# Minibinder swaps against an AraC-type DNA-binding protein

The target is an AraC-type DNA-binding protein from Actinomycetes.

Target sequence: MDPLDELRALVLGAVGVGGVRKVRVLDDITLTTVDEPLPPRSAMTGPSFAVVAQGVKRTTLNGIHHDYHAGQYLVVPLDLPVTGQALVASPDAPLVVLSMTLNTHAIAPLLLETGVPAKTSTPTGLATSDASPELLDPVVRLLRVLDRPDDLRVLAPGYRREILWRLLTGEQGPLVRQIGTTDGHLGHIARAIRWLRENYAAPVSVAELAKVAGMSESTFHRHFRSATSMTPIEYRQQIRLQRARVLLAAGTTSVAEAGYLVGYESASQFNREYRRAFGVSPGAHRSAVPTASSGSGHRPR

Starting binder sequence: GEDDKLKKELLEKVEIYPDYEKFKNDPKYKEILIELLKTAFKLYRRGKLSEKEIRKIIPKLGEALQKVMDDEDPFSI

Co-folded model of the target and the binder:
Amino acid sequence: MDPLDELRALVLGAVGVGGVRKVRVLDDITLTTVDEPLPPRSAMTGPSFAVVAQGVKRTTLNGIHHDYHAGQYLVVPLDLPVTGQALVASPDAPLVVLSMTLNTHAIAPLLLETGVPAKTSTPTGLATSDASPELLDPVVRLLRVLDRPDDLRVLAPGYRREILWRLLTGEQGPLVRQIGTTDGHLGHIARAIRWLRENYAAPVSVAELAKVAGMSESTFHRHFRSATSMTPIEYRQQIRLQRARVLLAAGTTSVAEAGYLVGYESASQFNREYRRAFGVSPGAHRSAVPTASSGSGHRPR
Amino acid sequence: GEDDKLKKELLEKVEIYPDYEKFKNDPKYKEILIELLKTAFKLYRRGKLSEKEIRKIIPKLGEALQKVMDDEDPFSI
Repeated sequence: MDPLDELRALVLGAVGVGGVRKVRVLDDITLTTVDEPLPPRSAMTGPSFAVVAQGVKRTTLNGIHHDYHAGQYLVVPLDLPVTGQALVASPDAPLVVLSMTLNTHAIAPLLLETGVPAKTSTPTGLATSDASPELLDPVVRLLRVLDRPDDLRVLAPGYRREILWRLLTGEQGPLVRQIGTTDGHLGHIARAIRWLRENYAAPVSVAELAKVAGMSESTFHRHFRSATSMTPIEYRQQIRLQRARVLLAAGTTSVAEAGYLVGYESASQFNREYRRAFGVSPGAHRSAVPTASSGSGHRPR
Repeated sequence: GEDDKLKKELLEKVEIYPDYEKFKNDPKYKEILIELLKTAFKLYRRGKLSEKEIRKIIPKLGEALQKVMDDEDPFSI
């Protein structure tokens, strides 16, 4: 059986069809099926790999669309604010996707063991590539053992290692190597991003971020934009907006509290940027779940 | 008082529950994170958490809650 056809069949068999179905089958592996086109949805996505076995998925970073069809994959090299969309999906031919998280601690030992040199290259944003049969084969073998606990325990580490090796030696190998390299430019940008995710609400200067990254300001600006497709200030705005969305959707704050506490000094600026990012006002995203409690003080106002 | 006890419990849990990898398979995890955030904002409104304190709590709990909610999103990788 063609590995792509088998991947599709294994995902459909594990997850089924009907609306949106997403199942985390291993700590690092998620299977998704979607039976109709879906509008764009924003998320923060960490370092990962995704392959489409059927349909068409769109991932958008800073207005740049990356469409990938059956047999194609995408690598996300950093924590990035992306928009995902199901472009082509139907009940008879659903969108079928496998996703795998990628991390430094799994990739770095493989780079050291094989002697693959760390190349100095400008970090880049998202890209799509064709998945070779050699990449798809260990993916399929991993899925075949999900319901066989002894086989899974013994064989899955080898299948994961083979998947990583095929990614490292494939078209996106340079990008995957950068995920595994802590002292490269991508690693320094990732450190600045981690700092921003913890400190986005405070006024943080680009000079401070460059220092966290161990770079001059001019070098930092250039590499940050190359890696993320945005400026550091634009990235911080995305973090602020994504966090505000979470707080509002969960019903934890008022609109004014959300905007202020994530770092906006102007309510009107917050409302405008929120609407630009998500297509709706912050008030529309706030949870409307009625209070069922009989006691005061059990629910924030 | 009672708010002081509630603050102590909040601050202890804020050091535990942001660990998404440890708790991601607990079906109650999302509700726990939401309740901790609601408690933090309640104490903030009552003047029992400073602005500095709640701005440290929001990134920790908010990050974990975002990961949980992104797990529900078909397009997060």

All structures and binding outcomes here are computed, not measured in experiments.

## 1. Leu37 to Tyr

The first candidate swaps binder Leu37 to Tyr in helix 3. In the starting design, which is the initial reference, this leucine rests against target Leu247 and Thr252.

Predicted affinity decreases. Tyrosine keeps both partners and hydrogen bonds appear elsewhere, but binder Ile34, Tyr44 and Glu51 lose their packing. The bulkier ring may shift the helices out of place.

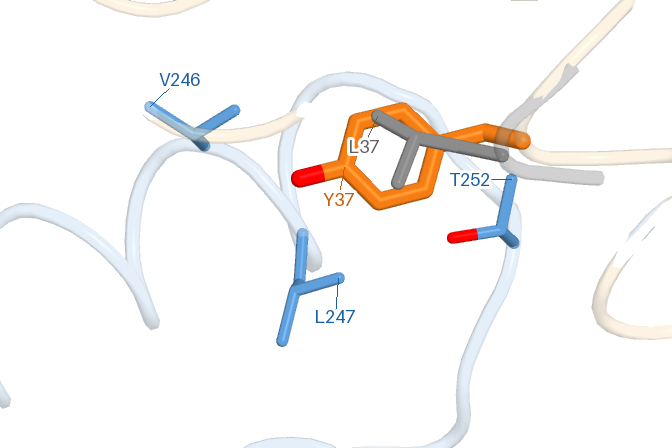
Leu37 to Tyr beside target Val246, Leu247 and Thr252, with the old side chain gray, the new one orange and target residues blue. In every panel, a dashed line is a polar contact in that particular model; a bond that most other predictions lack is treated as absent in the text.

## 2. Ile77 to Gly

Binder Ile77 ends the C-terminal tail and touches target Thr45 and Ser48. Swapping it to Gly removes the side chain.

Predicted binding is essentially unchanged, and the reference stays. Glycine only grazes the same area, suggesting that the isoleucine adds little.

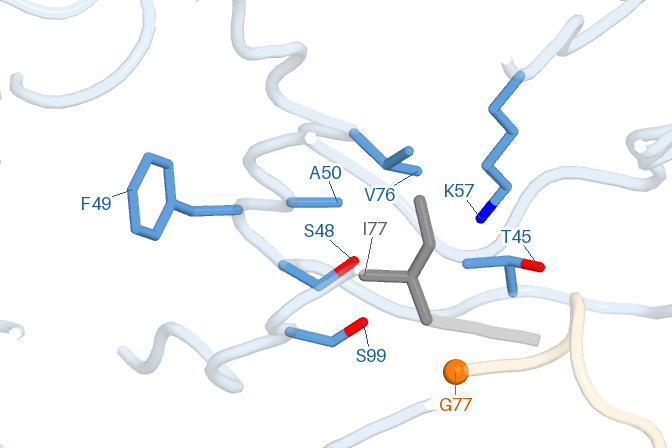
Ile77 to Gly near target Thr45, Ser48 and Ser99.

## 3. Glu35 to Asp, Glu63 to Asp, Ile77 to Phe

Binder Glu35 in helix 3 has no lasting target contact, Glu63 in helix 4 pairs with target Arg197, and Ile77 lies against target Thr45 and Ser48.

The modelled interface improves, and this candidate becomes the reference. Asp35 remains unengaged, while Asp63 forms salt bridges with both target Arg197 and Arg243. Phe77 occupies a different patch, made of target Thr32, Val34, Lys57 and Leu95, and its backbone hydrogen-bonds to Lys57. The added charge pair or the aromatic packing could help, but neither is tested alone here.

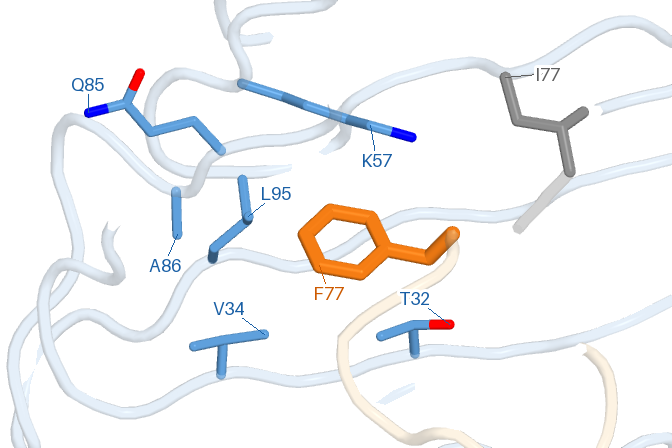
Ile77 to Phe among target Thr32, Val34, Lys57 and Leu95, with the old binder laid onto the new pose.

## 4. Glu51 to Met, Arg55 to Lys, Ser76 to Asp

In binder helix 4, Glu51 packs and hydrogen-bonds with target Tyr260, while Arg55 bonds to that residue's backbone and touches target Ala201. Binder Ser76, in the tail, bonds to target Lys22 through both backbone and side chain.

Predicted affinity falls sharply. Met51 retains only the packing, Lys55 scarcely reaches its partners, and Asp76 keeps only the backbone bond. Lost hydrogen bonding at all three sites is a likely cause, though each one's share is unknown.

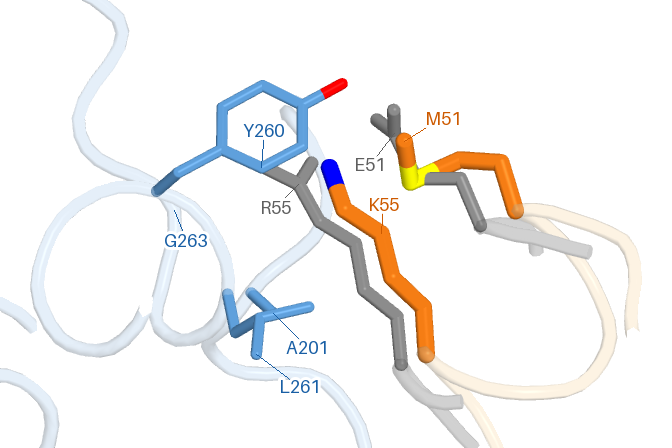
Arg55 to Lys and Glu51 to Met near target Ala201, Tyr260 and Leu261.

## 5. Asp63 to Arg, Asp73 to Trp, Ser76 to Pro

Binder Asp63 pairs with target Arg197 and Arg243. In the tail, Asp73 pairs with target Arg41, and both Asp73 and Ser76 hydrogen-bond to target Lys22.

The combination is predicted to be deleterious. Arg63 finds target Glu198 but sits near the positive Arg197. Trp73 trades its salt bridge for packing against target Leu38 and Arg41, and Pro76 loses the bonds to Lys22. Stripping acids from a surface facing basic residues probably contributes.

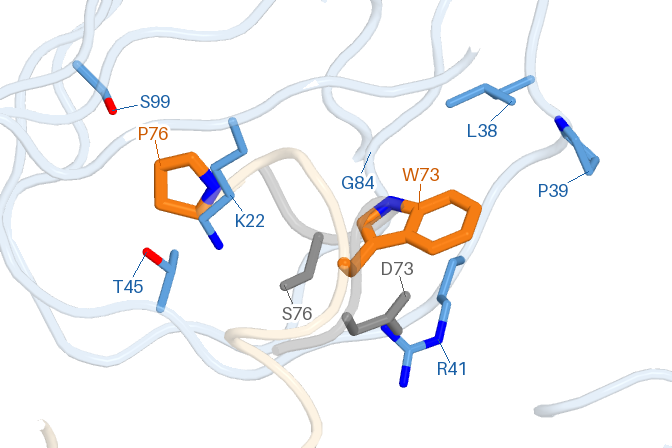
Asp73 to Trp and Ser76 to Pro near target Lys22, Leu38, Arg41 and Thr45.

## 6. Phe41 to Gly, Glu51 to Val, Phe75 to Asp

Binder Phe41 in helix 3 covers target Leu247, Thr252, Thr253 and Leu261. Glu51 bonds to target Tyr260, and the tail's Phe75 nestles against target Val20, Leu38 and Arg41.

The modelled interface deteriorates greatly. Gly41 loses contact, Val51 touches Tyr260 without a hydrogen bond, and Asp75 pairs with Arg41 but leaves Val20 and Leu38. Removing two rings from hydrophobic patches plausibly outweighs the new salt bridge.

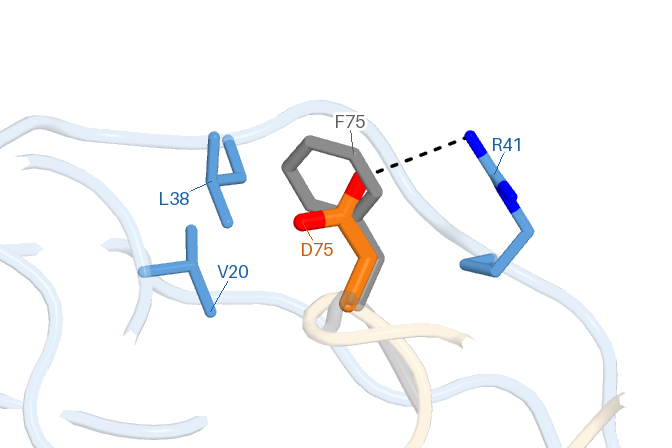
Phe75 to Asp beside target Val20, Leu38 and Arg41.

## 7. Lys24 to Asp, Ile58 to Met, Phe77 to Tyr

Binder Lys24 in helix 2 contacts target Asp27 and the like-charged Arg24. Ile58 in helix 4 touches target Leu261, and Phe77 sits by target Val34 and Leu95.

Predicted binding is reduced, even though Asp24 pairs with target Arg24 and Met58 adds contact with target Leu247. Tyr77 moves to target Thr45, Ser48, Ala50 and Ser99, and hydrogen bonds to target Asp27 disappear. These changes may offset the gains, but no single swap can be blamed.

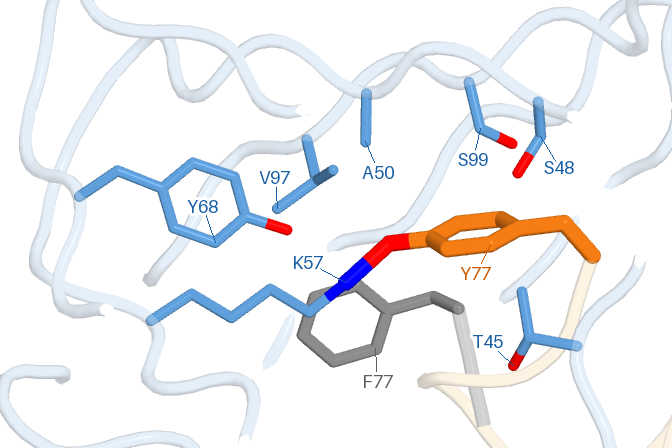
Phe77 to Tyr near target Thr45, Ser48, Ala50 and Ser99, with the old binder laid onto the new pose.

## 8. Lys24 to Ala, Ser76 to Gln, Phe77 to Leu

In the reference, binder Lys24 bonds to the backbone of target Asp27, Ser76 bonds to target Lys22, and Phe77 covers the patch around target Val34.

Predicted affinity decreases, and the binder sits differently. Ala24 loses contact, Gln76 reaches target Ala43 and Met44, and Leu77 relocates toward target Ile29 and Met100. Lost anchoring may underlie the shift, which obscures the individual effects.

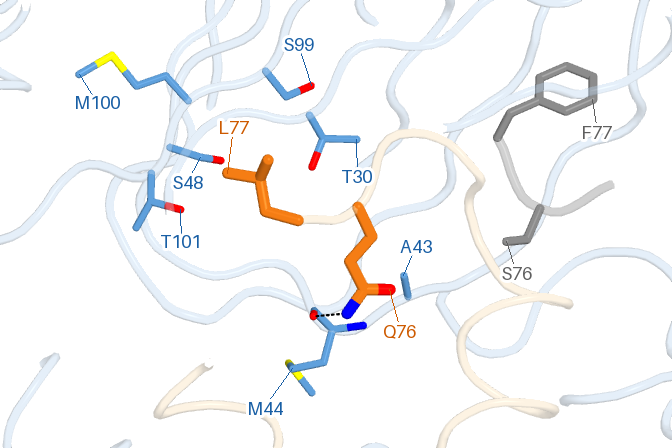
Phe77 to Leu and Ser76 to Gln near target Ala43, Met44 and Met100, with the old binder laid onto the new pose.

## 9. Pro59 to Asp

Binder Pro59, in helix 4, lies against target Glu198 and Tyr200.

The swap is predicted to be strongly deleterious. The pose changes, leaving Asp59 without a stable partner. A carboxylate is probably repelled by Glu198 and replaces nonpolar packing poorly.

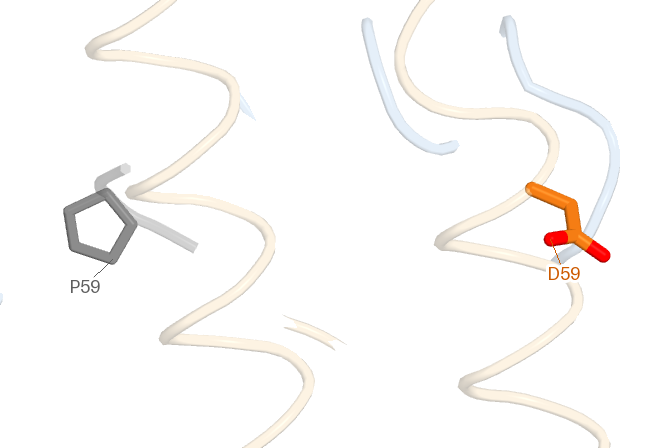
Pro59 to Asp, with the old binder laid onto the new pose and no target residue close enough to draw.

## 10. Asp70 to Glu

Binder Asp70, late in helix 4, pairs with target Arg245, touches Ala43 and bonds through its backbone to Lys22.

Predicted affinity rises, and Glu70 joins the reference. It keeps the Lys22 and Ala43 contacts but exchanges the salt bridge for a hydrogen bond to the backbone of target Met44. The extra methylene may provide a more comfortable reach.

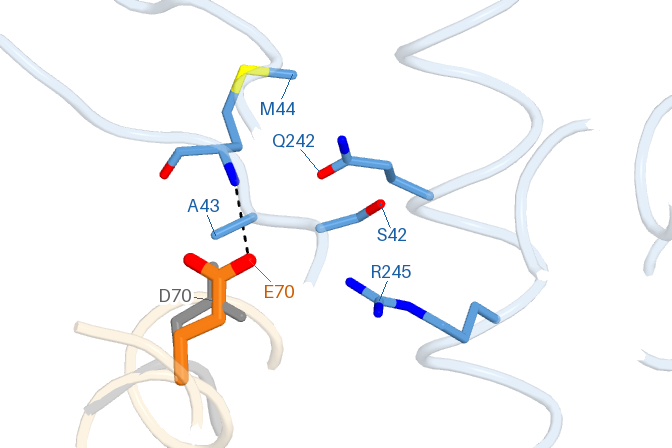
Asp70 to Glu beside target Ala43, Met44 and Arg245.

## 11. Arg55 to Pro, Pro59 to Ile, Phe75 to Trp

Binder Arg55 contacts target Ala201 and Tyr260, Pro59 meets target Glu198, Tyr200 and Arg243, and Phe75 covers target Val20, Leu38 and Arg41.

Predicted binding is greatly reduced. In the altered pose, Pro55 and Ile59 hold no contacts and Trp75 only brushes the target. Proline cannot replace arginine's hydrogen bond and may distort helix 4, though the other swaps could also contribute.

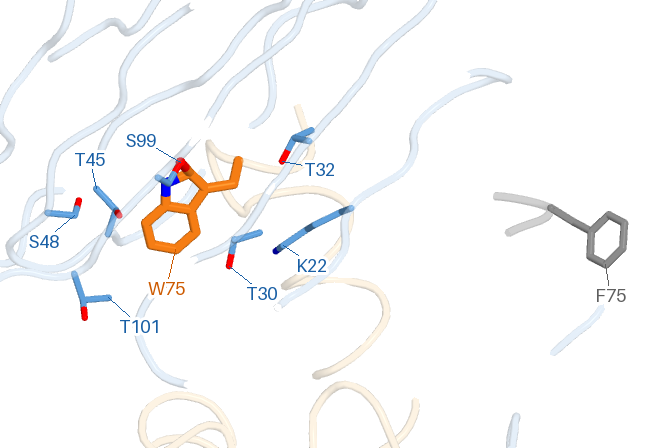
Phe75 to Trp near target Lys22, Thr32 and Ser99, with the old binder laid onto the new pose.

## 12. Pro59 to Val

Binder Pro59 touches target Glu198 and Tyr200, and its backbone bonds to target Arg243.

The swap is predicted to be beneficial and is carried into the reference. Val59 preserves these contacts, while binder Arg55 gains packing and a hydrogen bond with target Leu261, and the Ile58 backbone bonds to target Arg243. Valine may let the helix settle better while remaining, unlike aspartate, nonpolar.

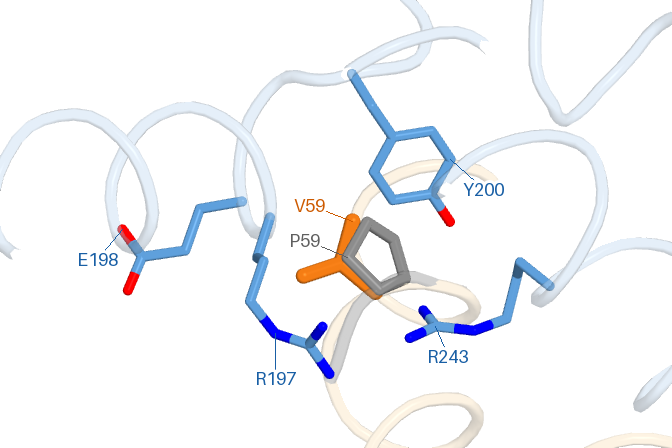
Pro59 to Val beside target Glu198, Tyr200 and Arg243.

## 13. Arg55 to Phe

Binder Arg55 now rests on target Ala201 and Leu261 and bonds to the backbones of target Tyr260 and Leu261.

The modelled interface deteriorates. Phe55 hardly meets Leu261, and the tail's contacts rearrange. The ring cannot donate arginine's hydrogen bonds, which likely explains the loss.

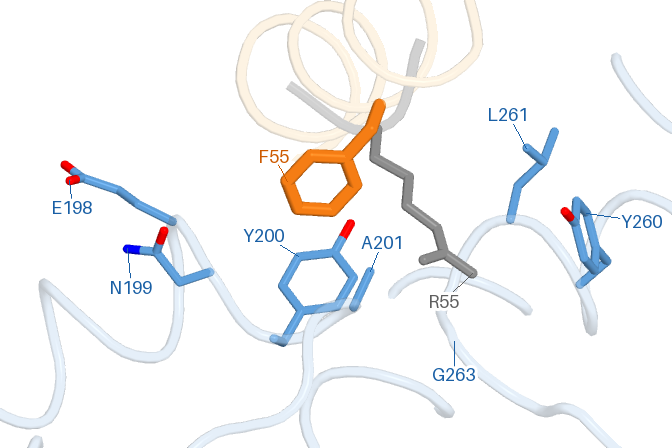
Arg55 to Phe near target Ala201, Tyr260 and Leu261.

## 14. Tyr44 to Lys

Binder Tyr44, in helix 3, leans on target Leu261.

Predicted affinity falls steeply. The binder adopts another pose, with Lys44 just skimming target Thr252. A flexible, charged side chain appears to be a poor substitute for a ring on this hydrophobic patch.

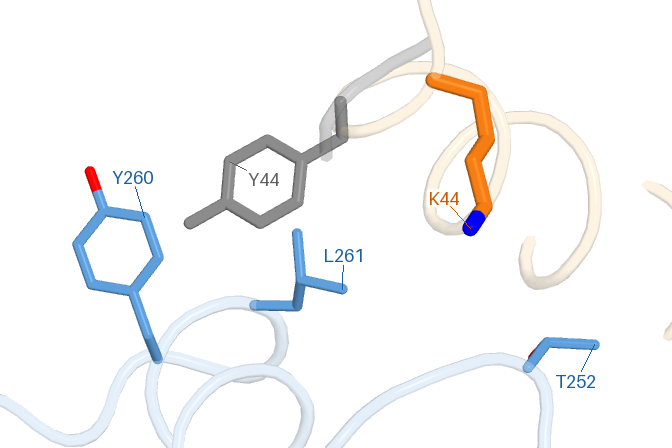
Tyr44 to Lys near target Thr252, Tyr260 and Leu261.

## 15. Phe77 to Gly

The binder's terminal Phe77 contacts target Thr32, Val34, Lys57 and Leu95.

The swap is predicted to be neutral, so the reference keeps Phe77. Gly77 makes little contact, but binder Phe75 gains target Gly84, Gln85 and Ala86, perhaps compensating. This cautions against crediting Phe77 for candidate 3.

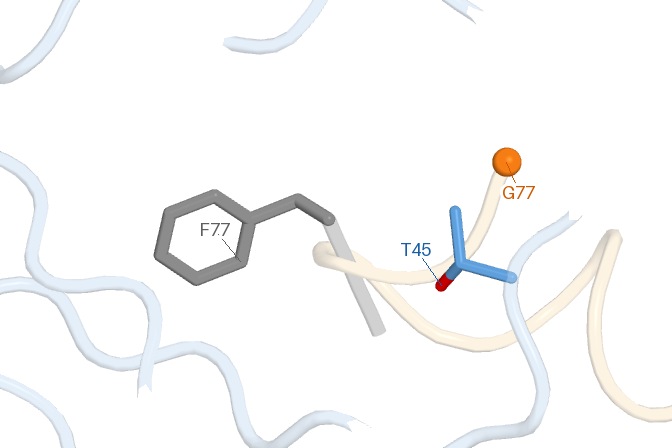
Phe77 to Gly near target Thr45, with the old binder laid onto the new pose.

## The final design and what the predictions favor

Candidate 12 is the best design, with predicted binding greatly improved over the start. It carries Glu35 to Asp, Pro59 to Val, Glu63 to Asp, Asp70 to Glu and Ile77 to Phe.

Final binder sequence: GEDDKLKKELLEKVEIYPDYEKFKNDPKYKEILIDLLKTAFKLYRRGKLSEKEIRKIIVKLGDALQKVMEDEDPFSF

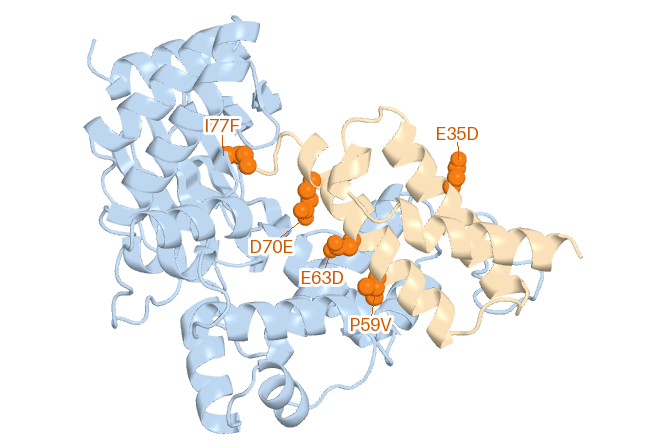
The final complex, with the target pale blue, the binder pale orange and side chains that differ from the start as orange spheres.

The predictions favor hydrophobic packing around target Leu247 and Leu261, supplied by binder Leu37, Phe41, Tyr44 and Ile58. In helix 4, single swaps support arginine at 55 and glutamate at 70 for hydrogen bonds to the target backbone, and a small nonpolar valine at 59. Combined swaps suggest, less firmly, acids at binder positions 63 and 73 facing target arginines, hydrogen-bonding residues at 51 and 76, and phenylalanine at 41 and 75. Position 77 tolerates losing its side chain.

The predictions disfavor a bulky tyrosine at binder position 37, lysine at 44, aspartate at 59, and replacements at 55 that give up arginine's hydrogen bonds.